# Mutational analysis of a minibinder against a bacterial RidA family protein

The binder covers a surface of a bacterial RidA family protein that is formed almost entirely by loops, with a mixture of nonpolar side chains, charged groups and exposed backbone. The binder itself is a helical protein of 66 residues.

Target sequence: MKEIIVSDLPAPNGHYSHAVVFNGAAYLSGILPMGVKPEDSVKAQFKAVFDVIEKILSECGSDLNQVVNCRIYIADLKDWPEINALYAERFGAHKPARVVVPVKELHFGYRLEVELMAAV

Starting binder sequence: NDELNEQESKEWYKGPMMLYDGASAEAVAAEMKTMSPRLRRIALDFVLKHVKDKRLAADIAYLANQ

Every binding outcome here is a prediction, and the structures too are computed rather than measured. Each mutant is made from and compared with the parent sequence, meaning the best design up to that point. All mutations are in the binder.

## 1. L19G

The predicted outcome of L19G for engagement of the target is a loss. Leu19, in helix 1, rests against target Phe108, whereas the mutant cannot be placed reliably on the target. Glycine removes a nonpolar side chain and tends to destabilize helices, and either effect could be responsible.

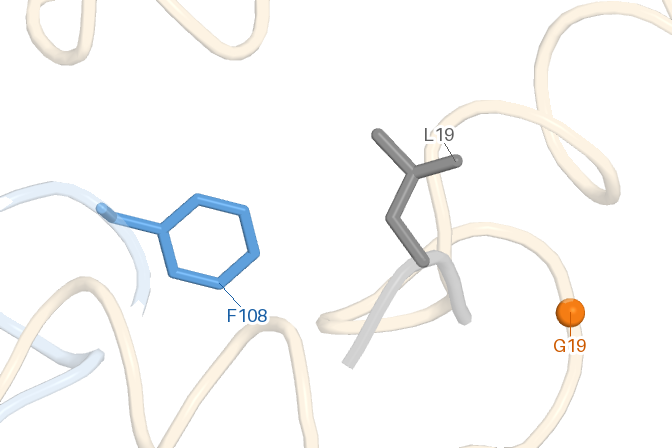
L19G laid onto the parent's pose beside target Phe108, with the old side chain in gray, the new residue in orange and the target in blue. In every panel, a dashed line is a polar contact in that particular model; the description keeps to bonds found in a majority of the models.

## 2. D21R/F46V

The computed change in binding for D21R/F46V is a decrease. Binder Asp21 hydrogen-bonds to target Tyr16 and the backbone of Asn13 and Gly14, while binder Phe46, in helix 3, meets target Pro38, Phe108 and Tyr110. The mutant's binding mode is uncertain, and the charge reversal cannot be separated from the removal of the ring.

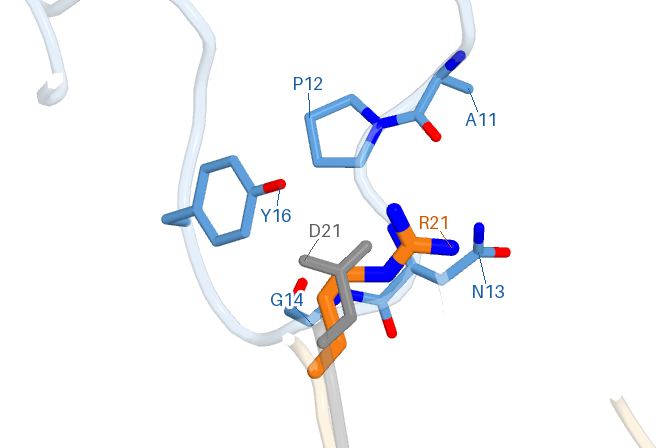
D21R laid onto the parent's pose near target Asn13, Gly14 and Tyr16.

## 3. P16Q

With P16Q, the binder is predicted to hold the target far more tightly than the parent sequence does. Pro16, in helix 1, only grazes target Met34 and Phe108. Glutamine packs against both and against target Tyr110, with which it also forms a hydrogen bond.

Elsewhere, binder Ser9 gains a hydrogen bond to the backbone of target Gly35, and binder Asp2 and Leu4 engage target Lys37. Binder Lys10 no longer lies near the like charge of target Lys55, although binder Lys14 and Met18 lose their packing. Glutamine probably helps both through its own contacts and by restoring the backbone NH that proline denies a helix. P16Q is carried forward.

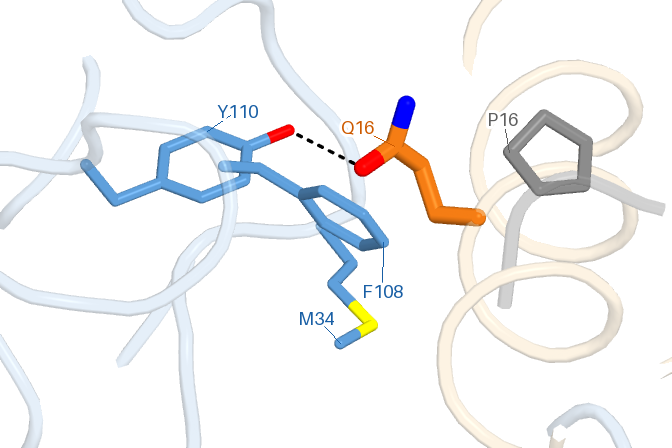
P16Q with target Met34, Phe108 and Tyr110.

## 4. R55Q/Y62K

The modelled effect of R55Q/Y62K on binding is neutral. Both positions lie in helix 4 and make no lasting contact with the target before or after mutation, which probably explains the tolerance. The parent sequence is retained.

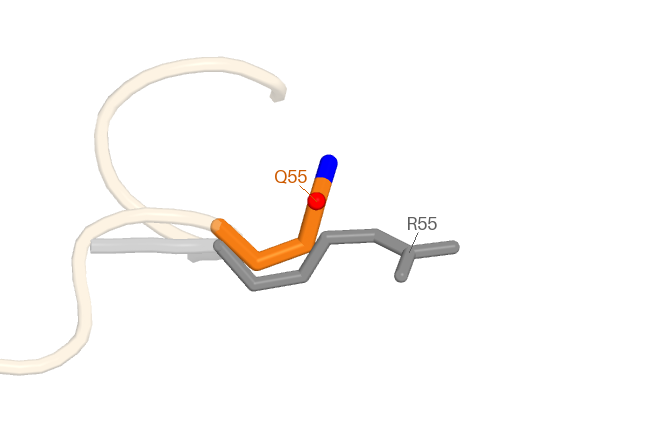
R55Q, with no target residue close enough to be drawn.

## 5. Y62K

For Y62K alone, the predicted outcome is essentially no change in engagement. Neither tyrosine nor lysine engages the target steadily from this position. Together with mutant 4, this suggests that R55Q also has little effect. Y62K is not adopted here.

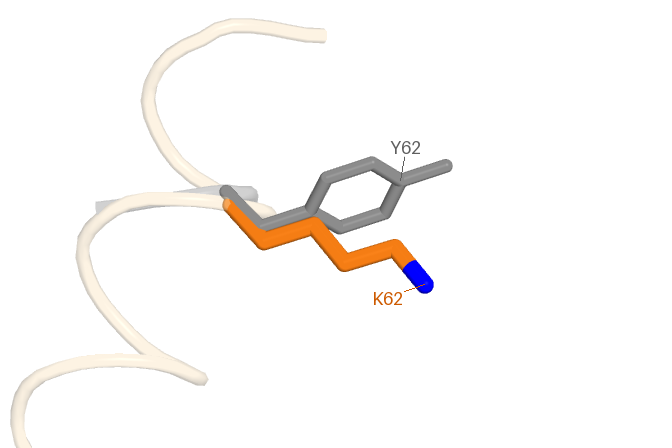
Y62K, with no target residue within drawing range.

## 6. Y20G

The expected change in binding for Y20G is a large decrease. Tyr20 extends from helix 1 to target Tyr16, Leu32, Met34, His107 and Phe108, whereas glycine only skims the last two. The contacts of binder Asp2, Leu4 and Ser9 also disappear. The ring appears to fill a largely nonpolar site between loops, and glycine may weaken the helix besides leaving that site empty.

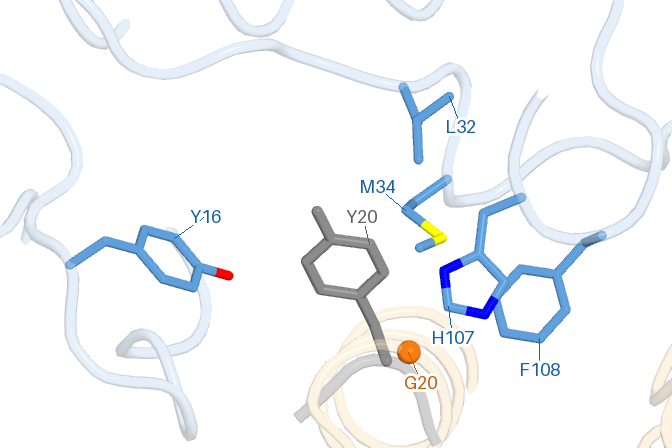
Y20G with target Tyr16, Leu32, Met34, His107 and Phe108.

## 7. D2L/K49E

D2L/K49E gives a binder predicted to be looser than the parent sequence. Binder Lys49, in helix 3, forms a salt bridge with target Glu39, and glutamate sets two negative charges side by side instead. In the binder's N-terminal loop, position 2 loses its backbone hydrogen bond to target Lys37. Repulsion is a plausible contributor, but neither mutation is tested alone.

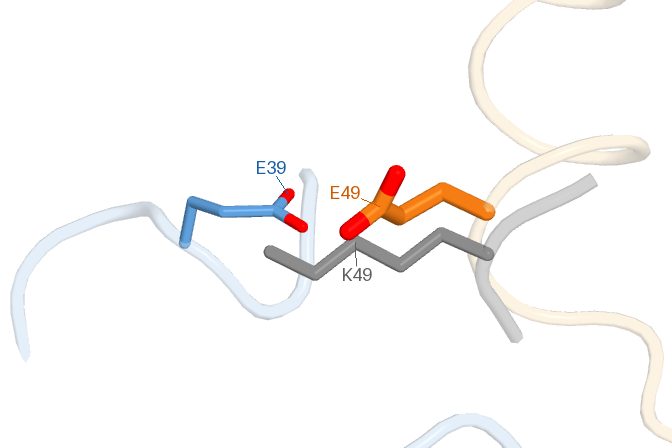
K49E with target Glu39.

## 8. M17Y

The computed effect of M17Y on binding is detrimental. Met17, in helix 1, lies against target Pro10, Pro12 and Met34, of which tyrosine keeps only Met34. Binder Asp2, Leu4 and Ser9 lose their contacts too. A rigid, bulky ring may fit this space poorly and shift the helix.

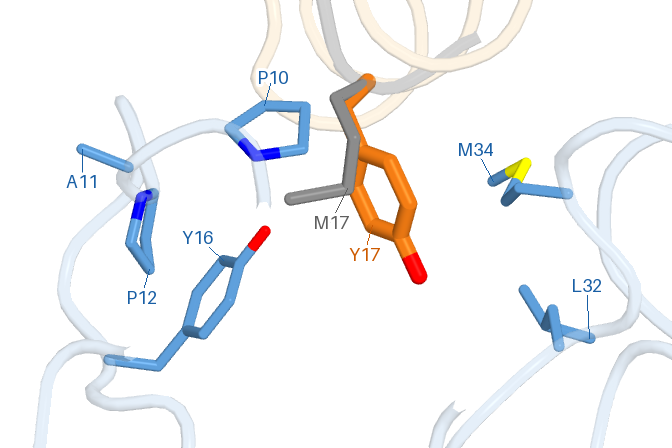
M17Y with target Pro10, Pro12, Met34 and their neighbors.

## 9. E3K/D21S

The predicted outcome of E3K/D21S is a loss of engagement. Binder position 3 is marginal to the interface with either residue. Ser21 still touches target Asn13 but lacks the hydrogen bonds that aspartate makes to target Asn13, Gly14 and Tyr16. A carboxylate suits backbone NH groups and a tyrosine hydroxyl, so its removal is a plausible cause, although E3K may contribute.

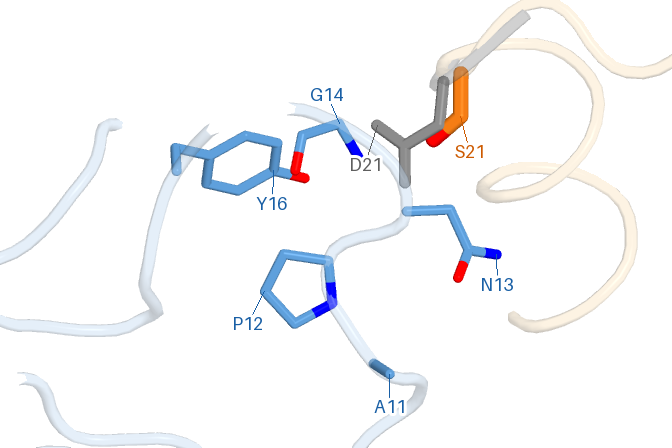
D21S with target Asn13, Gly14 and Tyr16.

## 10. L4V/L19F

For L4V/L19F, modelled binding shows a large decrease. In the binder's N-terminal loop, Leu4 lies along target Lys37, while valine merely brushes Gly35. Phe19 keeps leucine's contact with target Phe108, but binder Gln16 parts from that residue and binder Met17 from target Pro10. These modest shifts do not readily explain the size of the loss, and neither mutation can be singled out.

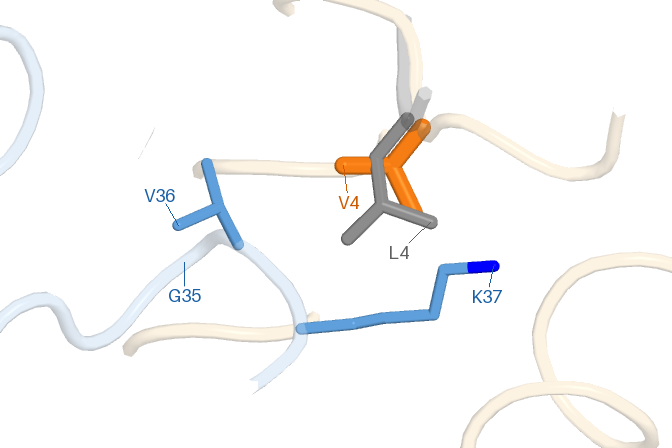
L4V with target Gly35, Val36 and Lys37.

## 11. E3F/I42L

The E3F/I42L mutant is expected to bind more loosely than the parent sequence. Phe3, like the glutamate it replaces, hardly reaches the target. Ile42, in helix 3, contacts target Lys37, and leucine fails to maintain this. Altered branching at position 42 or an exposed ring at position 3 could each carry a cost.

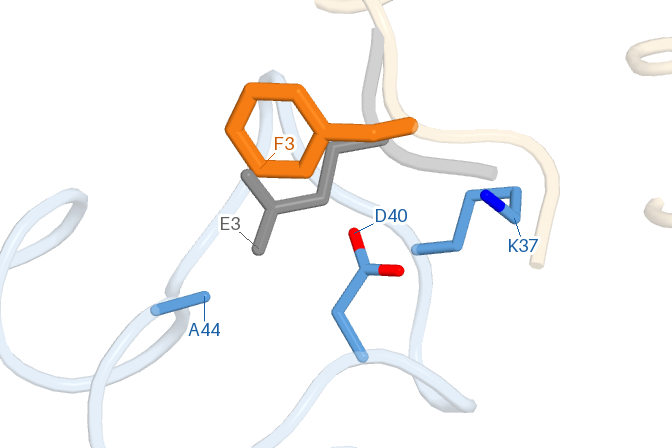
E3F with target Lys37, Asp40 and Ala44.

## 12. W12F/Y62K

The predicted effect of W12F/Y62K on binding is favorable. Phe12, in helix 1, preserves tryptophan's packing against target Gly35, Val36 and Lys37 while giving up hydrogen bonds to target Tyr110 and the Val36 backbone. Lys62 remains outside the interface, and its neutrality in mutant 5 points to W12F as the source of the gain.

Binder Gln16 gains a hydrogen bond to the backbone of target Gly35, but this also appears in several poorer mutants. Some packing by binder Leu4 and Gln16 is lost, as is the salt bridge from binder Lys49 to target Glu39. The smaller ring may sit more comfortably, though the contacts do not establish why. Both mutations join P16Q in the parent sequence.

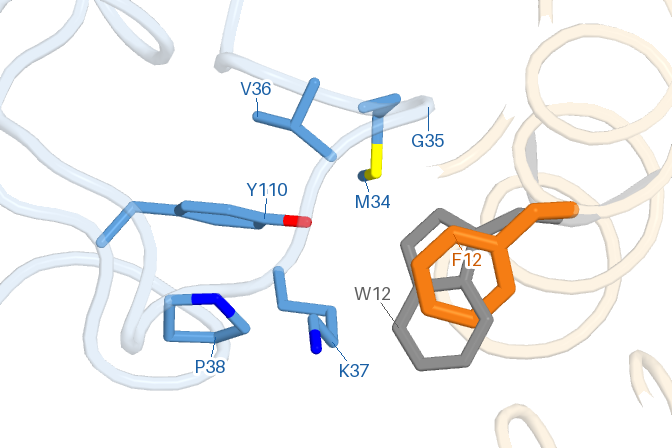
W12F with target Gly35, Val36, Lys37 and Tyr110.

## 13. Y13L/M17V

Computed binding shows no appreciable change for Y13L/M17V. In helix 1, Leu13 keeps tyrosine's contacts with target Pro10 and Met34 but not Gly35 or Val52, and Val17 keeps target Pro10 but not Met34. New contacts from binder Asp21 to target Gly14 and from binder Ile42 to target Lys37 may compensate. Smaller nonpolar residues seem adequate here, but the parent sequence stays unchanged.

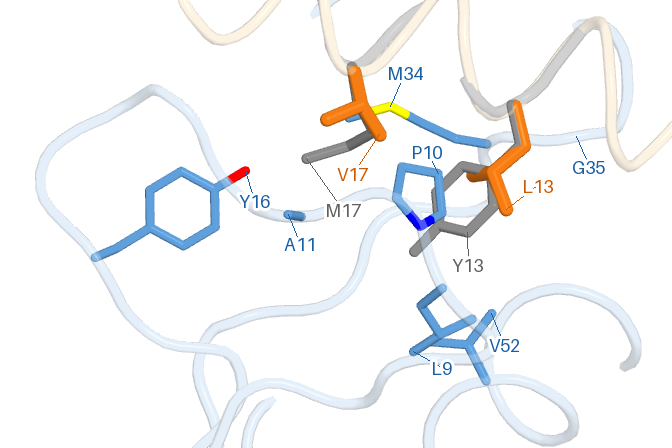
Y13L/M17V with target Pro10, Met34, Gly35 and Val52.

## 14. F46Y

The modelled outcome of F46Y for engagement is a loss. Both rings lie against target Pro38 and Phe108, so the contacts offer no explanation. One possibility is that the added hydroxyl is partly buried without a hydrogen-bonding partner.

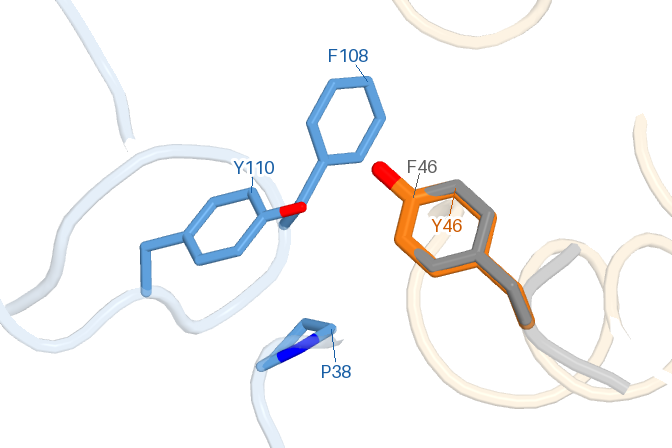
F46Y with target Pro38, Phe108 and Tyr110.

## 15. F46W

The predicted change in binding for F46W is a decrease. Tryptophan also retains target Pro38 and Phe108. Binder Val51 now reaches target Phe108, while binder Met17 loses target Pro10, suggesting a small shift of the binder. With F46Y, this implies that the site disfavors rings larger or more polar than phenylalanine.

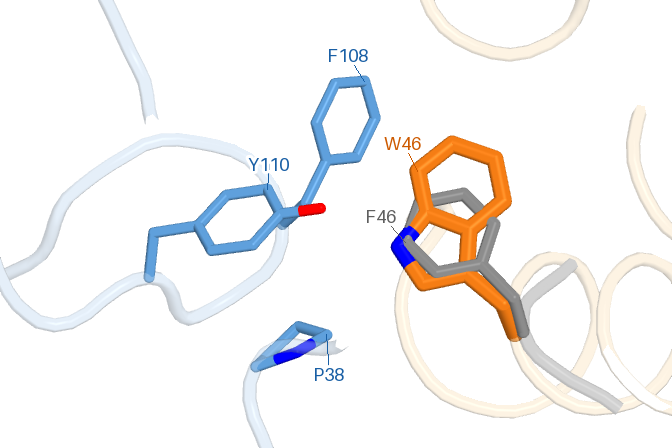
F46W with target Pro38, Phe108 and Tyr110.

## 16. F12R

F12R yields a binder computed to be much looser than the parent sequence. Arginine hydrogen-bonds to the backbone of target Gly35 but loses the ring's packing across Gly35, Val36 and Lys37. Binder Ser9 and Gln16 lose their own bonds to target Gly35, and binder Asp2 releases target Lys37. The return of the binder's Lys49 salt bridge does not compensate. This target loop appears to prefer a flat, nonpolar face to a flexible, charged chain.

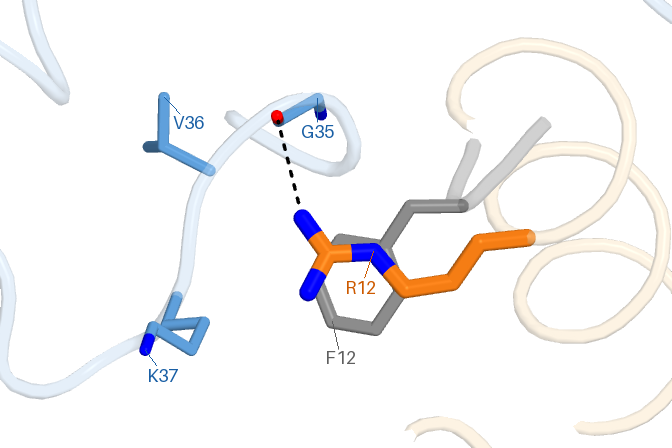
F12R with target Gly35, Val36 and Lys37.

## 17. Q16W/M17V

The expected effect of Q16W/M17V on binding is strongly detrimental. Trp16 contacts target Leu32, Met34, Phe108 and Tyr110 and keeps a hydrogen bond to Tyr110, but lacks glutamine's bond to the Gly35 backbone. Binder Phe12 loses target Val36 and Lys37, and binder positions 17 and 20 lose target Met34. The indole may gain its contacts by displacing its neighbors. M17V is tolerated alongside Y13L, which casts suspicion on Q16W without isolating it.

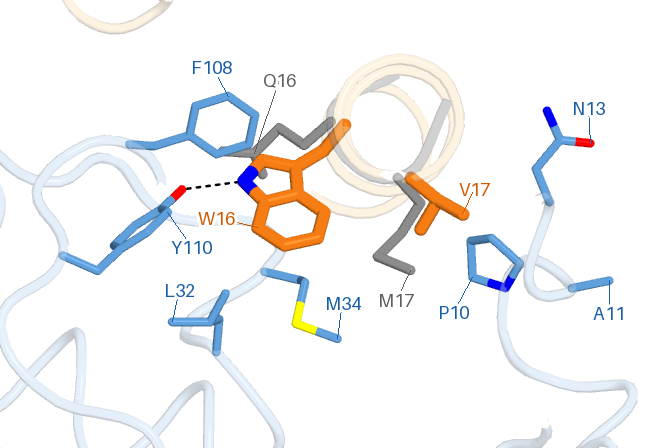
Q16W/M17V with target Pro10, Leu32, Met34, Phe108 and Tyr110.

## 18. Q16P

The predicted outcome of Q16P is a large loss of engagement. Binder Gln16 touches target Met34 and hydrogen-bonds to target Tyr110 and the Gly35 backbone. With proline restored, no dependable arrangement of the complex emerges. This agrees with mutant 3, since proline lacks the side-chain amide and probably distorts helix 1.

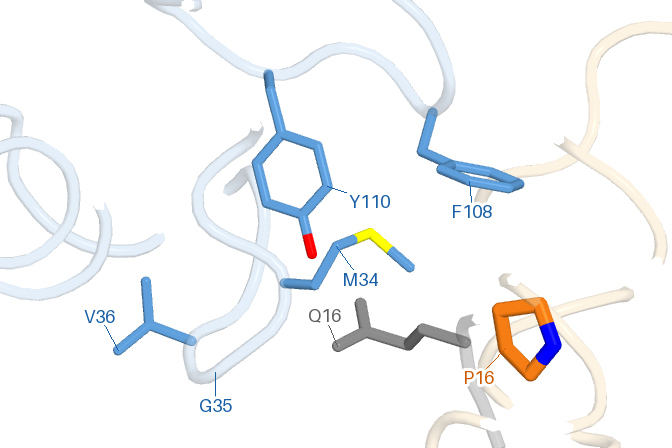
Q16P with target Met34, Gly35, Phe108 and Tyr110.

## Final design and target preferences

The best design overall is mutant 12, which carries W12F/P16Q/Y62K relative to the start. It is predicted to bind far better than the starting sequence, and its interface is modelled with confidence.

Final binder sequence: NDELNEQESKEFYKGQMMLYDGASAEAVAAEMKTMSPRLRRIALDFVLKHVKDKRLAADIAKLANQ

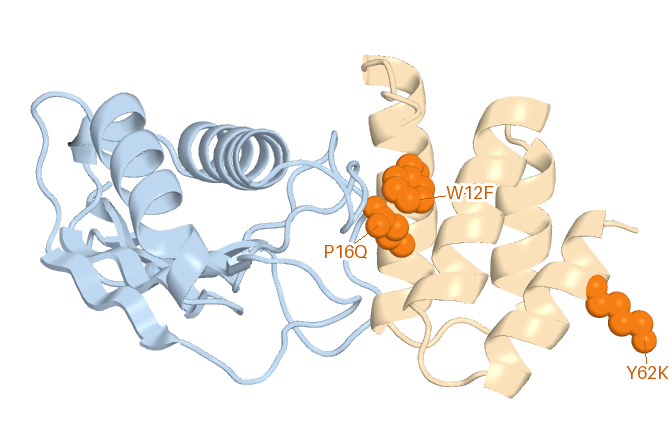
The final complex, with the target in pale blue, the binder in pale orange and the side chains of W12F/P16Q/Y62K as orange spheres.

The predictions favor a binder whose first helix carries most of the interface. Glutamine is preferred at position 16, where it links target Gly35 and Tyr110. Position 12 does best with phenylalanine against the target's Gly35 to Lys37 loop, ahead of tryptophan and far ahead of arginine. Position 20 favors tyrosine's ring among target Tyr16, Leu32, Met34, His107 and Phe108, and position 19 favors leucine against target Phe108. Aspartate at position 21 appears suited to target Asn13 and Tyr16, although that evidence comes from double mutants. Positions 13 and 17, near target Pro10, jointly accept smaller nonpolar residues.

In helix 3, the predictions favor Phe46 against target Pro38 and Phe108. Binder His50 hydrogen-bonds to target Glu39 and binder Lys52 pairs with target Glu105, but neither is tested by mutation. Positions 55 and 62 tolerate the changes tried.

The models argue against proline at 16, glycine at 19 or 20, arginine at 12, tyrosine at 17 and larger rings at 46. Less directly, they disfavor tryptophan at 16 and a negative charge facing target Glu39. Overall, they favor an unbroken helix with side chains sized to the target's loops over added bulk or additional hydrogen bonds alone.